Biochemist: The target is a metallo-beta-lactamase domain-containing protein from Chloroflexota.

Target sequence: MILHKIHFKNSYLNTSYLLKDDFSNEAIIIDVPEEPFPIIEVIEKLNVKIKLVLLTHHHLDHAGGLPVLREKYDFQVALGKADCRSTPTERVAFVEPDIEISDGDNFYIGKEKIQSITVPGHTLGSNCFLIENNLFSGDVLFPGRAGITDSADQFKLTIRSLKEKIYVLNDDIEFFPGHGEGGEKIKDFKAQFDTFIKSDYSEKYGVVWWVDGYKERW

Starting minibinder: SKKIKRLEKELEYYKLRLKLLEKRLIEYKKEGNKDGEKEVEKKIKYVKKVIKMIKKRLKKAIKEDQ

Co-folded model of the target and the binder:
Amino acid sequence: MILHKIHFKNSYLNTSYLLKDDFSNEAIIIDVPEEPFPIIEVIEKLNVKIKLVLLTHHHLDHAGGLPVLREKYDFQVALGKADCRSTPTERVAFVEPDIEISDGDNFYIGKEKIQSITVPGHTLGSNCFLIENNLFSGDVLFPGRAGITDSADQFKLTIRSLKEKIYVLNDDIEFFPGHGEGGEKIKDFKAQFDTFIKSDYSEKYGVVWWVDGYKERW
Amino acid sequence: SKKIKRLEKELEYYKLRLKLLEKRLIEYKKEGNKDGEKEVEKKIKYVKKVIKMIKKRLKKAIKEDQ
């Protein structure tokens, strides 16, 4: 499997990912921001056929480019089950997926398995996608912090998901968030996370850090 | 049909999104926020293209249902 990172020059600095099969022109896309022209450019440069779009969650900056992408290409769309029946808003995209993802569902690029890990918190239907040592974390995990949350209950749910499902993974896994550069290792932040969850975070939400010094505009 | 109803809901969503973006543009102009104006103008152009695409798909879907 060949990974292509697609950095958007937008206000949120979105990053989409294209996973290409080694032996065919088949590819899978993870997230489609609005104005998906950087994605189209990569598709045309590589001359790939898009089989599937995997959405990490239903927010507009991760799913809002689908109408434009569907004008040019045919593909299936997968989205976490808990995000599938949401009412669209300014933040929540209109999505009609072909596949409703349940925790542990598998997808394939060639013979390579992509495992879905449902990680409620940022949204109830948020999923990470794991292939080889690459974790596509959407907006659930960033270097040294969680994704933004609107309430303490939502943040507690995120911490539970990270503790039970993400920080139990192999230490050598590299993670690739929905914004920024990606490619940091889970192990480089695990000790700070372990210290943080021993503290009283019961009232915390919004943008919450457990490692100082990493700065992201978002 | 189910396809027609889906496209109608999608069109309604993007029309609402366009109205909200146009309101935000007026607010940024009143504030003198030139960077915000440029960003919202780009989004308005994009959303107008999406509305046109959905209208075309809807027209085709209605014709096929006849």

All structures and binding effects here are predictions from modelled interfaces, not measurements.

The first round is Y13S/E39D in the binder. Would dropping it from the panel mean missing a better binder?

Structural biologist: No, predicted binding is about the same, so the starting design remains the current lead. On helix 1, Y13 rests against the target's P88 and F94 and hydrogen-bonds to the T89 backbone, whereas serine bonds to the F94 backbone. On helix 2, the shorter D39 loses the hydrogen bond to target S11. Neither original side chain seems essential.

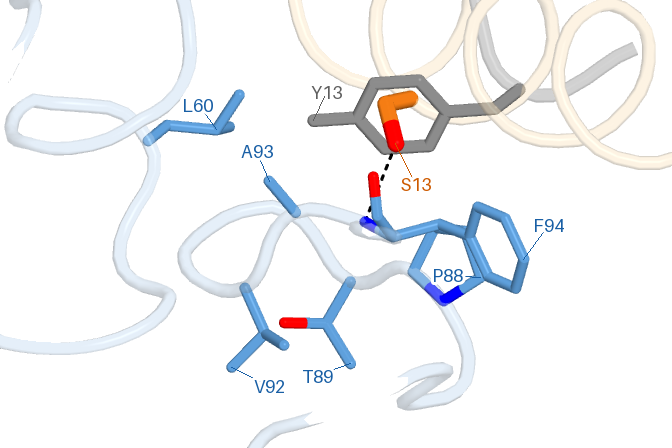
Y13S near target P88, T89 and F94, with the old side chain gray, the new one orange and target residues blue. Here and below, any dashes link polar atoms that lie close in one sampled model; the description keeps to bonds found in a majority of the models.

Biochemist: Is K43I expected to enhance or reduce affinity?

Structural biologist: Reduce it sharply, and the model finds no reliable binding arrangement. K43, on helix 2, only grazes target E35, so its contacts don't explain this. Perhaps a positive charge suits that acidic loop.

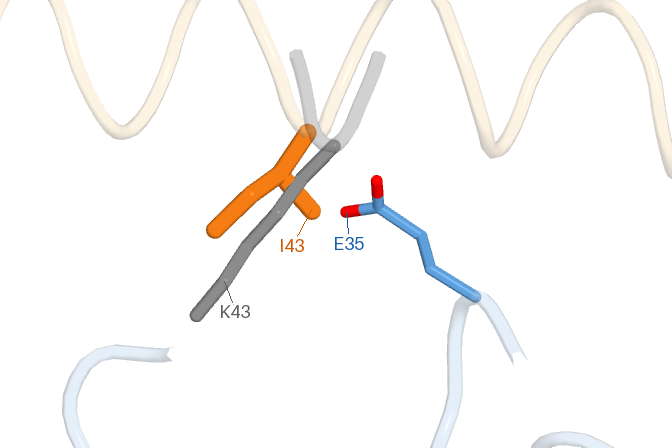
K43I beside target E35.

Biochemist: Would R24K/M53R tighten or loosen the grip?

Structural biologist: Loosen it, the prediction says. On helix 1, lysine fails to keep R24's salt bridge with target E90. On helix 2, R53 gains a salt bridge with target E71 but gives up methionine's nonpolar contact with V68. Either mutation could be responsible.

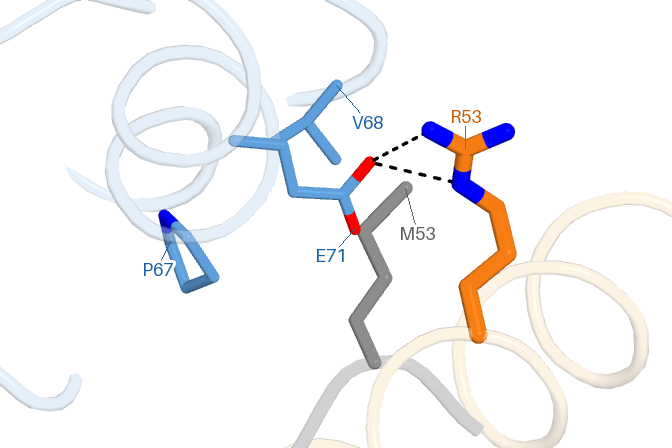
M53R with target P67, V68 and E71.

Biochemist: Does the Y46P/R57Y variant lose affinity?

Structural biologist: Yes, it is predicted to, and the binder shifts. Y46, on helix 2, lies across target E34 through F37 and V68, while proline hardly reaches E34 and may distort the helix. Farther along, Y57 touches target E71 but cannot replace arginine's salt bridge. I suspect the lost ring, though both changed together.

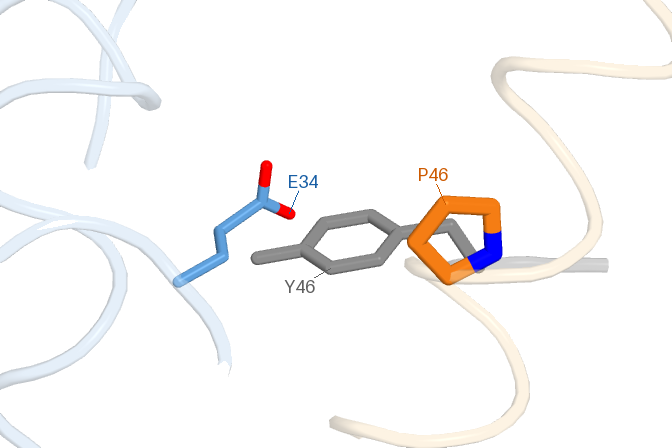
Y46P near target E34, with the old binder superimposed on the new pose.

Biochemist: Does E10I/Y13V sacrifice binding strength?

Structural biologist: Yes, a great deal in the prediction, with no dependable pose left. In the current lead, both helix 1 residues lean on target F94. Serine was tolerated at 13, so losing tyrosine alone is an unlikely cause. Losing E10 may matter, or two beta-branched residues may strain the helix.

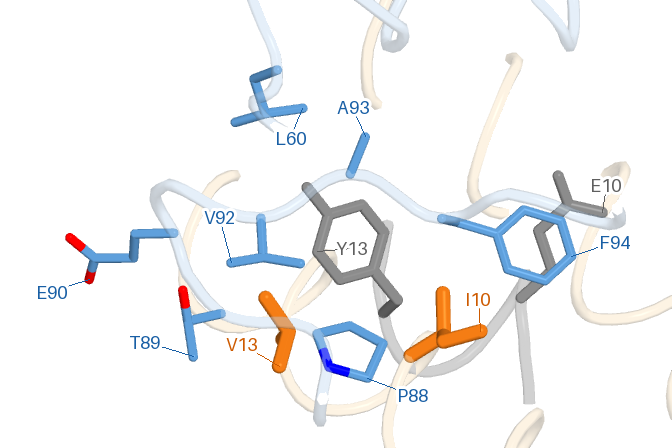
E10I/Y13V with target residues including P88, T89 and F94.

Biochemist: I'm tempted to drop R6Q/V50Y. Would I miss a better binder?

Structural biologist: No, drop it; predicted binding falls steeply and the placement becomes uncertain. R6, on helix 1, touches target F94 and forms a salt bridge with E96, which neutral glutamine cannot do. V50, on helix 2, sits against target P67, where tyrosine may be too bulky. We can't separate the two effects.

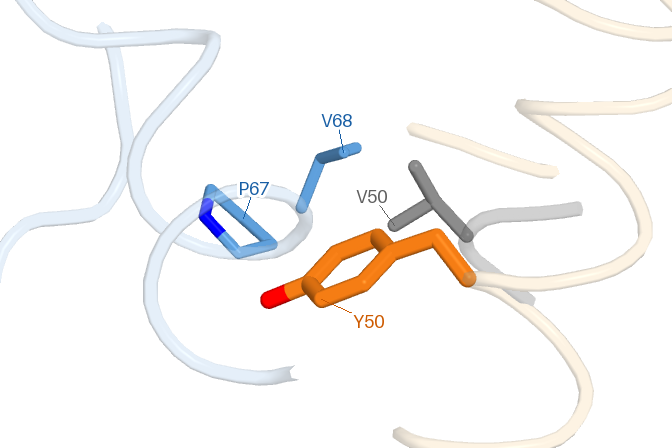
V50Y beside target P67 and V68.

Biochemist: Should we expect E39D/Y46H to raise or lower affinity?

Structural biologist: Expect it much lower, with no trustworthy pose. E39D already appeared without apparent harm, so suspicion falls on position 46. Histidine's smaller, more polar ring may be a poor cover for the target surface around P36, F37 and V68.

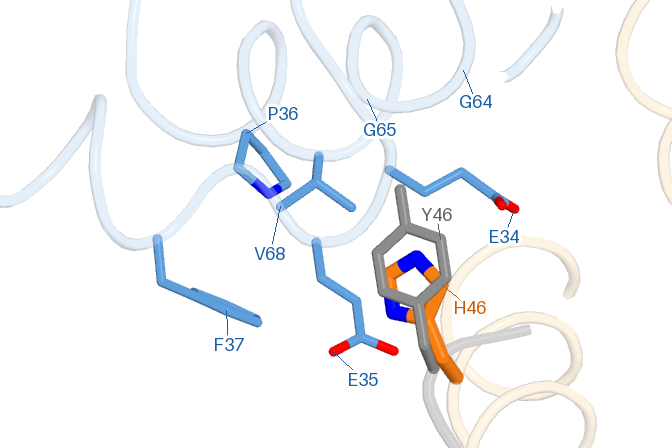
Y46H with target E34 through F37 and V68.

Biochemist: Would R24L/Y46F make the grip tighter or looser?

Structural biologist: Looser, as modelled. F46 keeps most of tyrosine's packing, missing only target P36, but L24 has no lasting contact and forfeits the salt bridge with target E90. Both variants lacking R24 fare worse, which suggests that bridge matters, although each carries a second mutation.

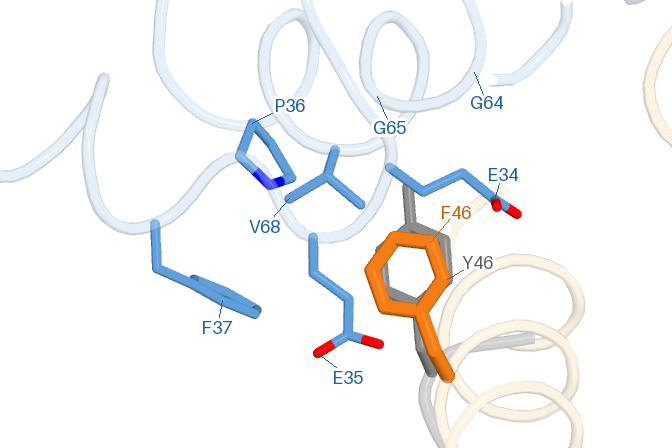
Y46F with target E34 through F37 and V68.

Biochemist: Does E39Y lose affinity for the target?

Structural biologist: No, predicted affinity is preserved. Tyrosine rests against target S11 where glutamate made a hydrogen bond, so that bond looks dispensable. The current lead is unchanged.

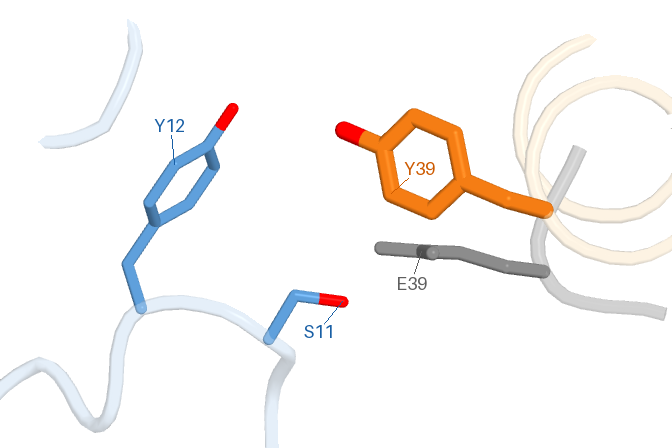
E39Y near target S11 and Y12.

Biochemist: Is binding strength sacrificed with Y13G/L20A?

Structural biologist: No, predicted strength improves, and this becomes the current lead. Both helix 1 side chains shrink. G13 only brushes target P88, and A20 still touches E90 as leucine did. The binder's K2 now meets target E96 and its E12 meets P88, though other contacts go, including R6's salt bridge. Less bulk may let the helix settle against the target's loop, but neither mutation can take the credit alone.

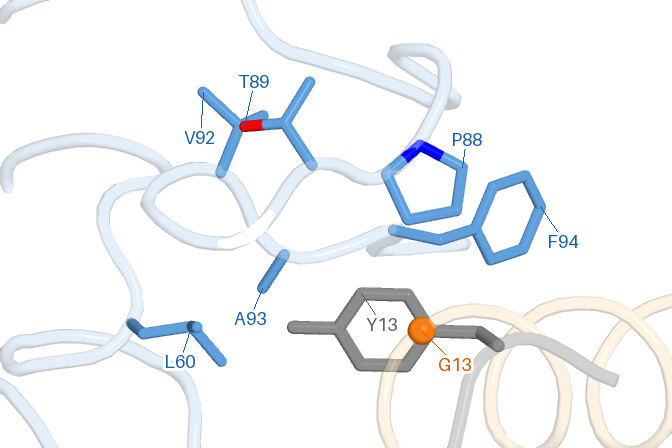
Y13G near target P88, T89 and F94.

Biochemist: Next is R57S, made on that lead. Would skipping it mean missing a better binder?

Structural biologist: No, it is predicted to bind about the same, so we don't adopt it. Serine replaces arginine's packing and salt bridge at target E71 with a hydrogen bond. The charge seems optional here, which points further toward the proline in Y46P/R57Y.

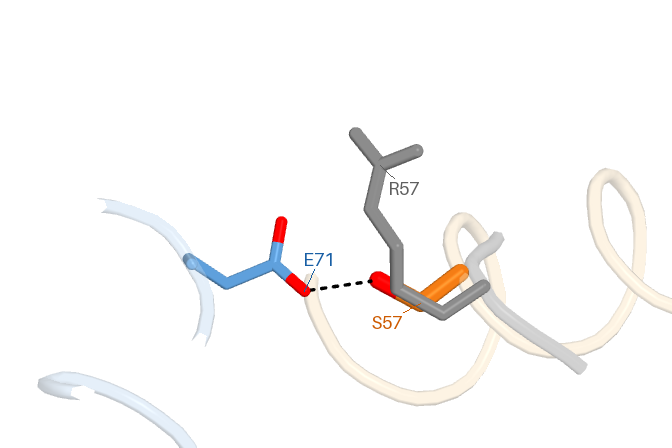
R57S beside target E71.

Biochemist: Is E10D expected to be affinity-enhancing or affinity-reducing?

Structural biologist: Reducing, by the prediction. In the current lead, binder E10 forms a salt bridge with target R70. Aspartate keeps the charge but loses the bridge and rests on P67 instead, while the binder's K2 and R6 lose their packing against target E96. Being one carbon shorter, it probably lacks the reach.

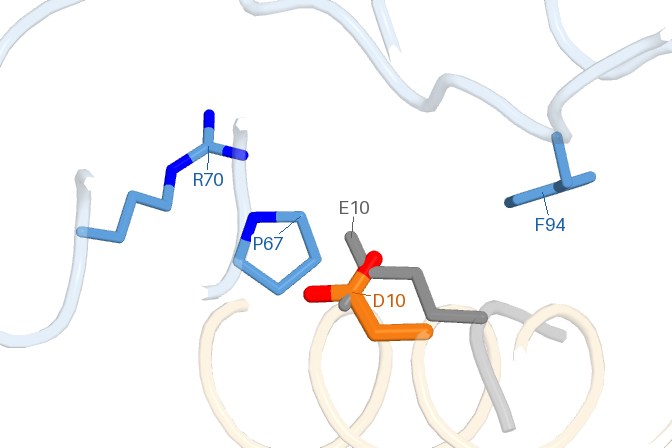
E10D with target P67, R70 and F94.

Biochemist: Would R6K/Y46F tighten or loosen the hold?

Structural biologist: Neither, the model suggests, so the current lead stands. K6 keeps arginine's contacts with target F94 and E96, and its positive charge still sits near R70. F46 loses a hydrogen bond to the target's E35 backbone but packs more broadly, adding E34, P36 and V68. The ring seems to matter more than the hydroxyl, which also makes R24L the likelier cause of the earlier R24L/Y46F decline.

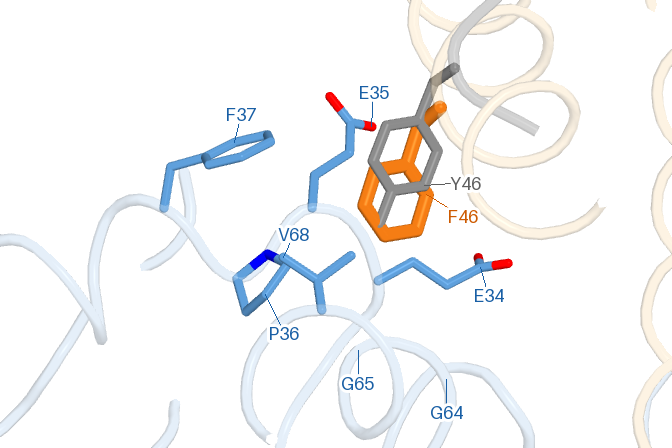
Y46F with target E34 through F37 and V68.

Biochemist: Does the R17I variant lose affinity?

Structural biologist: No, it makes a large predicted gain and becomes the current lead. R17, on helix 1, forms a salt bridge with target E34. Isoleucine gives that up and nestles against L60, P88 and A93. The binder shifts, and its R6 and K9 form salt bridges with target E96, while K2 and E12 lose their contacts. Covering this hydrophobic patch with a nonpolar side chain is apparently worth more than the old charge pair.

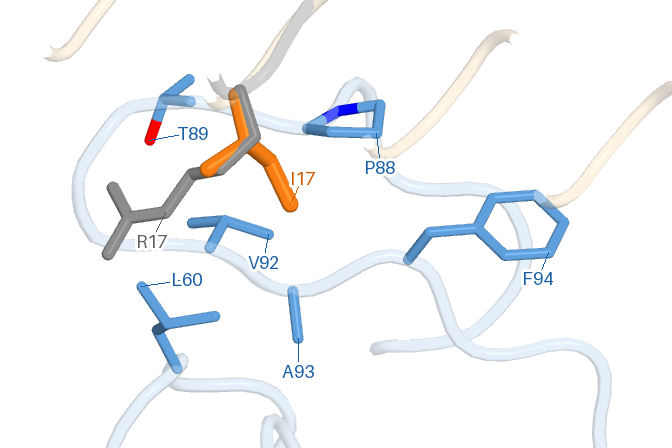
R17I with target L60, P88 and A93, with the old binder superimposed on the new pose.

Biochemist: Does K42R cost any binding strength?

Structural biologist: No, predicted strength is preserved, and the current lead stays. Either side chain at this helix 2 position only skims target S11, so the swap has little to act on.

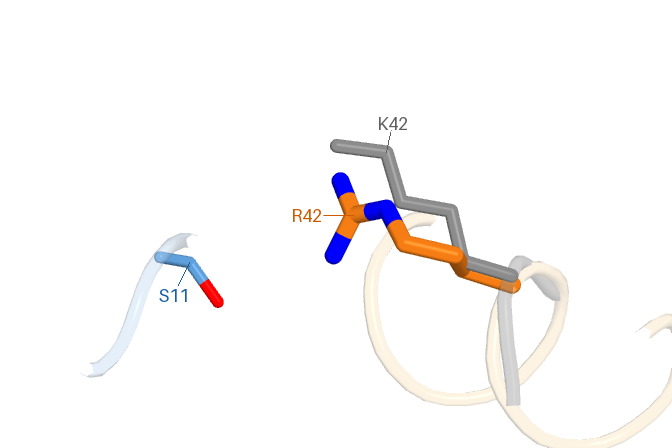
K42R near target S11.

Biochemist: Which design comes out best overall?

Structural biologist: Y13G/R17I/L20A, which is predicted to bind far better than the start, with a confidently modelled interface.

Final sequence: SKKIKRLEKELEGYKLILKALEKRLIEYKKEGNKDGEKEVEKKIKYVKKVIKMIKKRLKKAIKEDQ

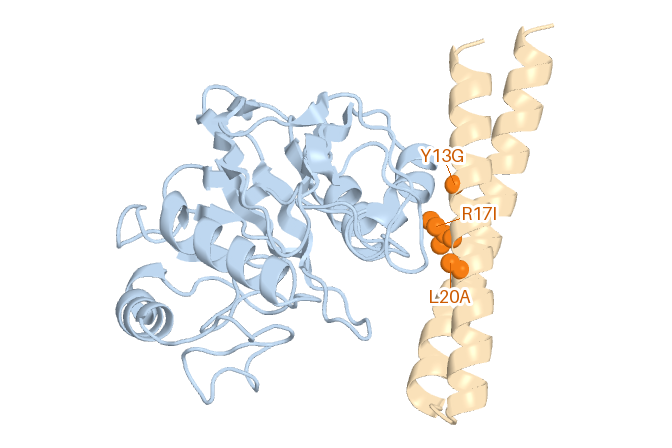
The final complex, with the target pale blue, the binder pale orange and the side chains changed from the start shown as orange spheres.

Biochemist: So what does this target want from a binder?

Structural biologist: On helix 1, the predictions most clearly favor hydrophobic isoleucine at 17, against target L60, P88 and A93. That gain comes with small residues already at 13 and 20, which help as a pair. Long, charged side chains flank this patch: E10 reaches target R70, R24 pairs with E90, and R6 and K9 meet E96. Lysine also appears acceptable at 6.

On helix 2, they favor tyrosine or phenylalanine at 46, over target E34, E35 and V68, and lysine at 43, which pairs with E34 in the final model. V50 and M53 supply nonpolar packing around target P67 and V68. Positions 39, 42 and 57 look more forgiving.

The predictions argue against shortening E10 or putting isoleucine at 43. With less certainty, since these mutations came in pairs, they also disfavor proline or histidine at 46, replacing R24 or M53, neutralizing position 6, beta-branched residues together at 10 and 13, and a bulky ring at 50.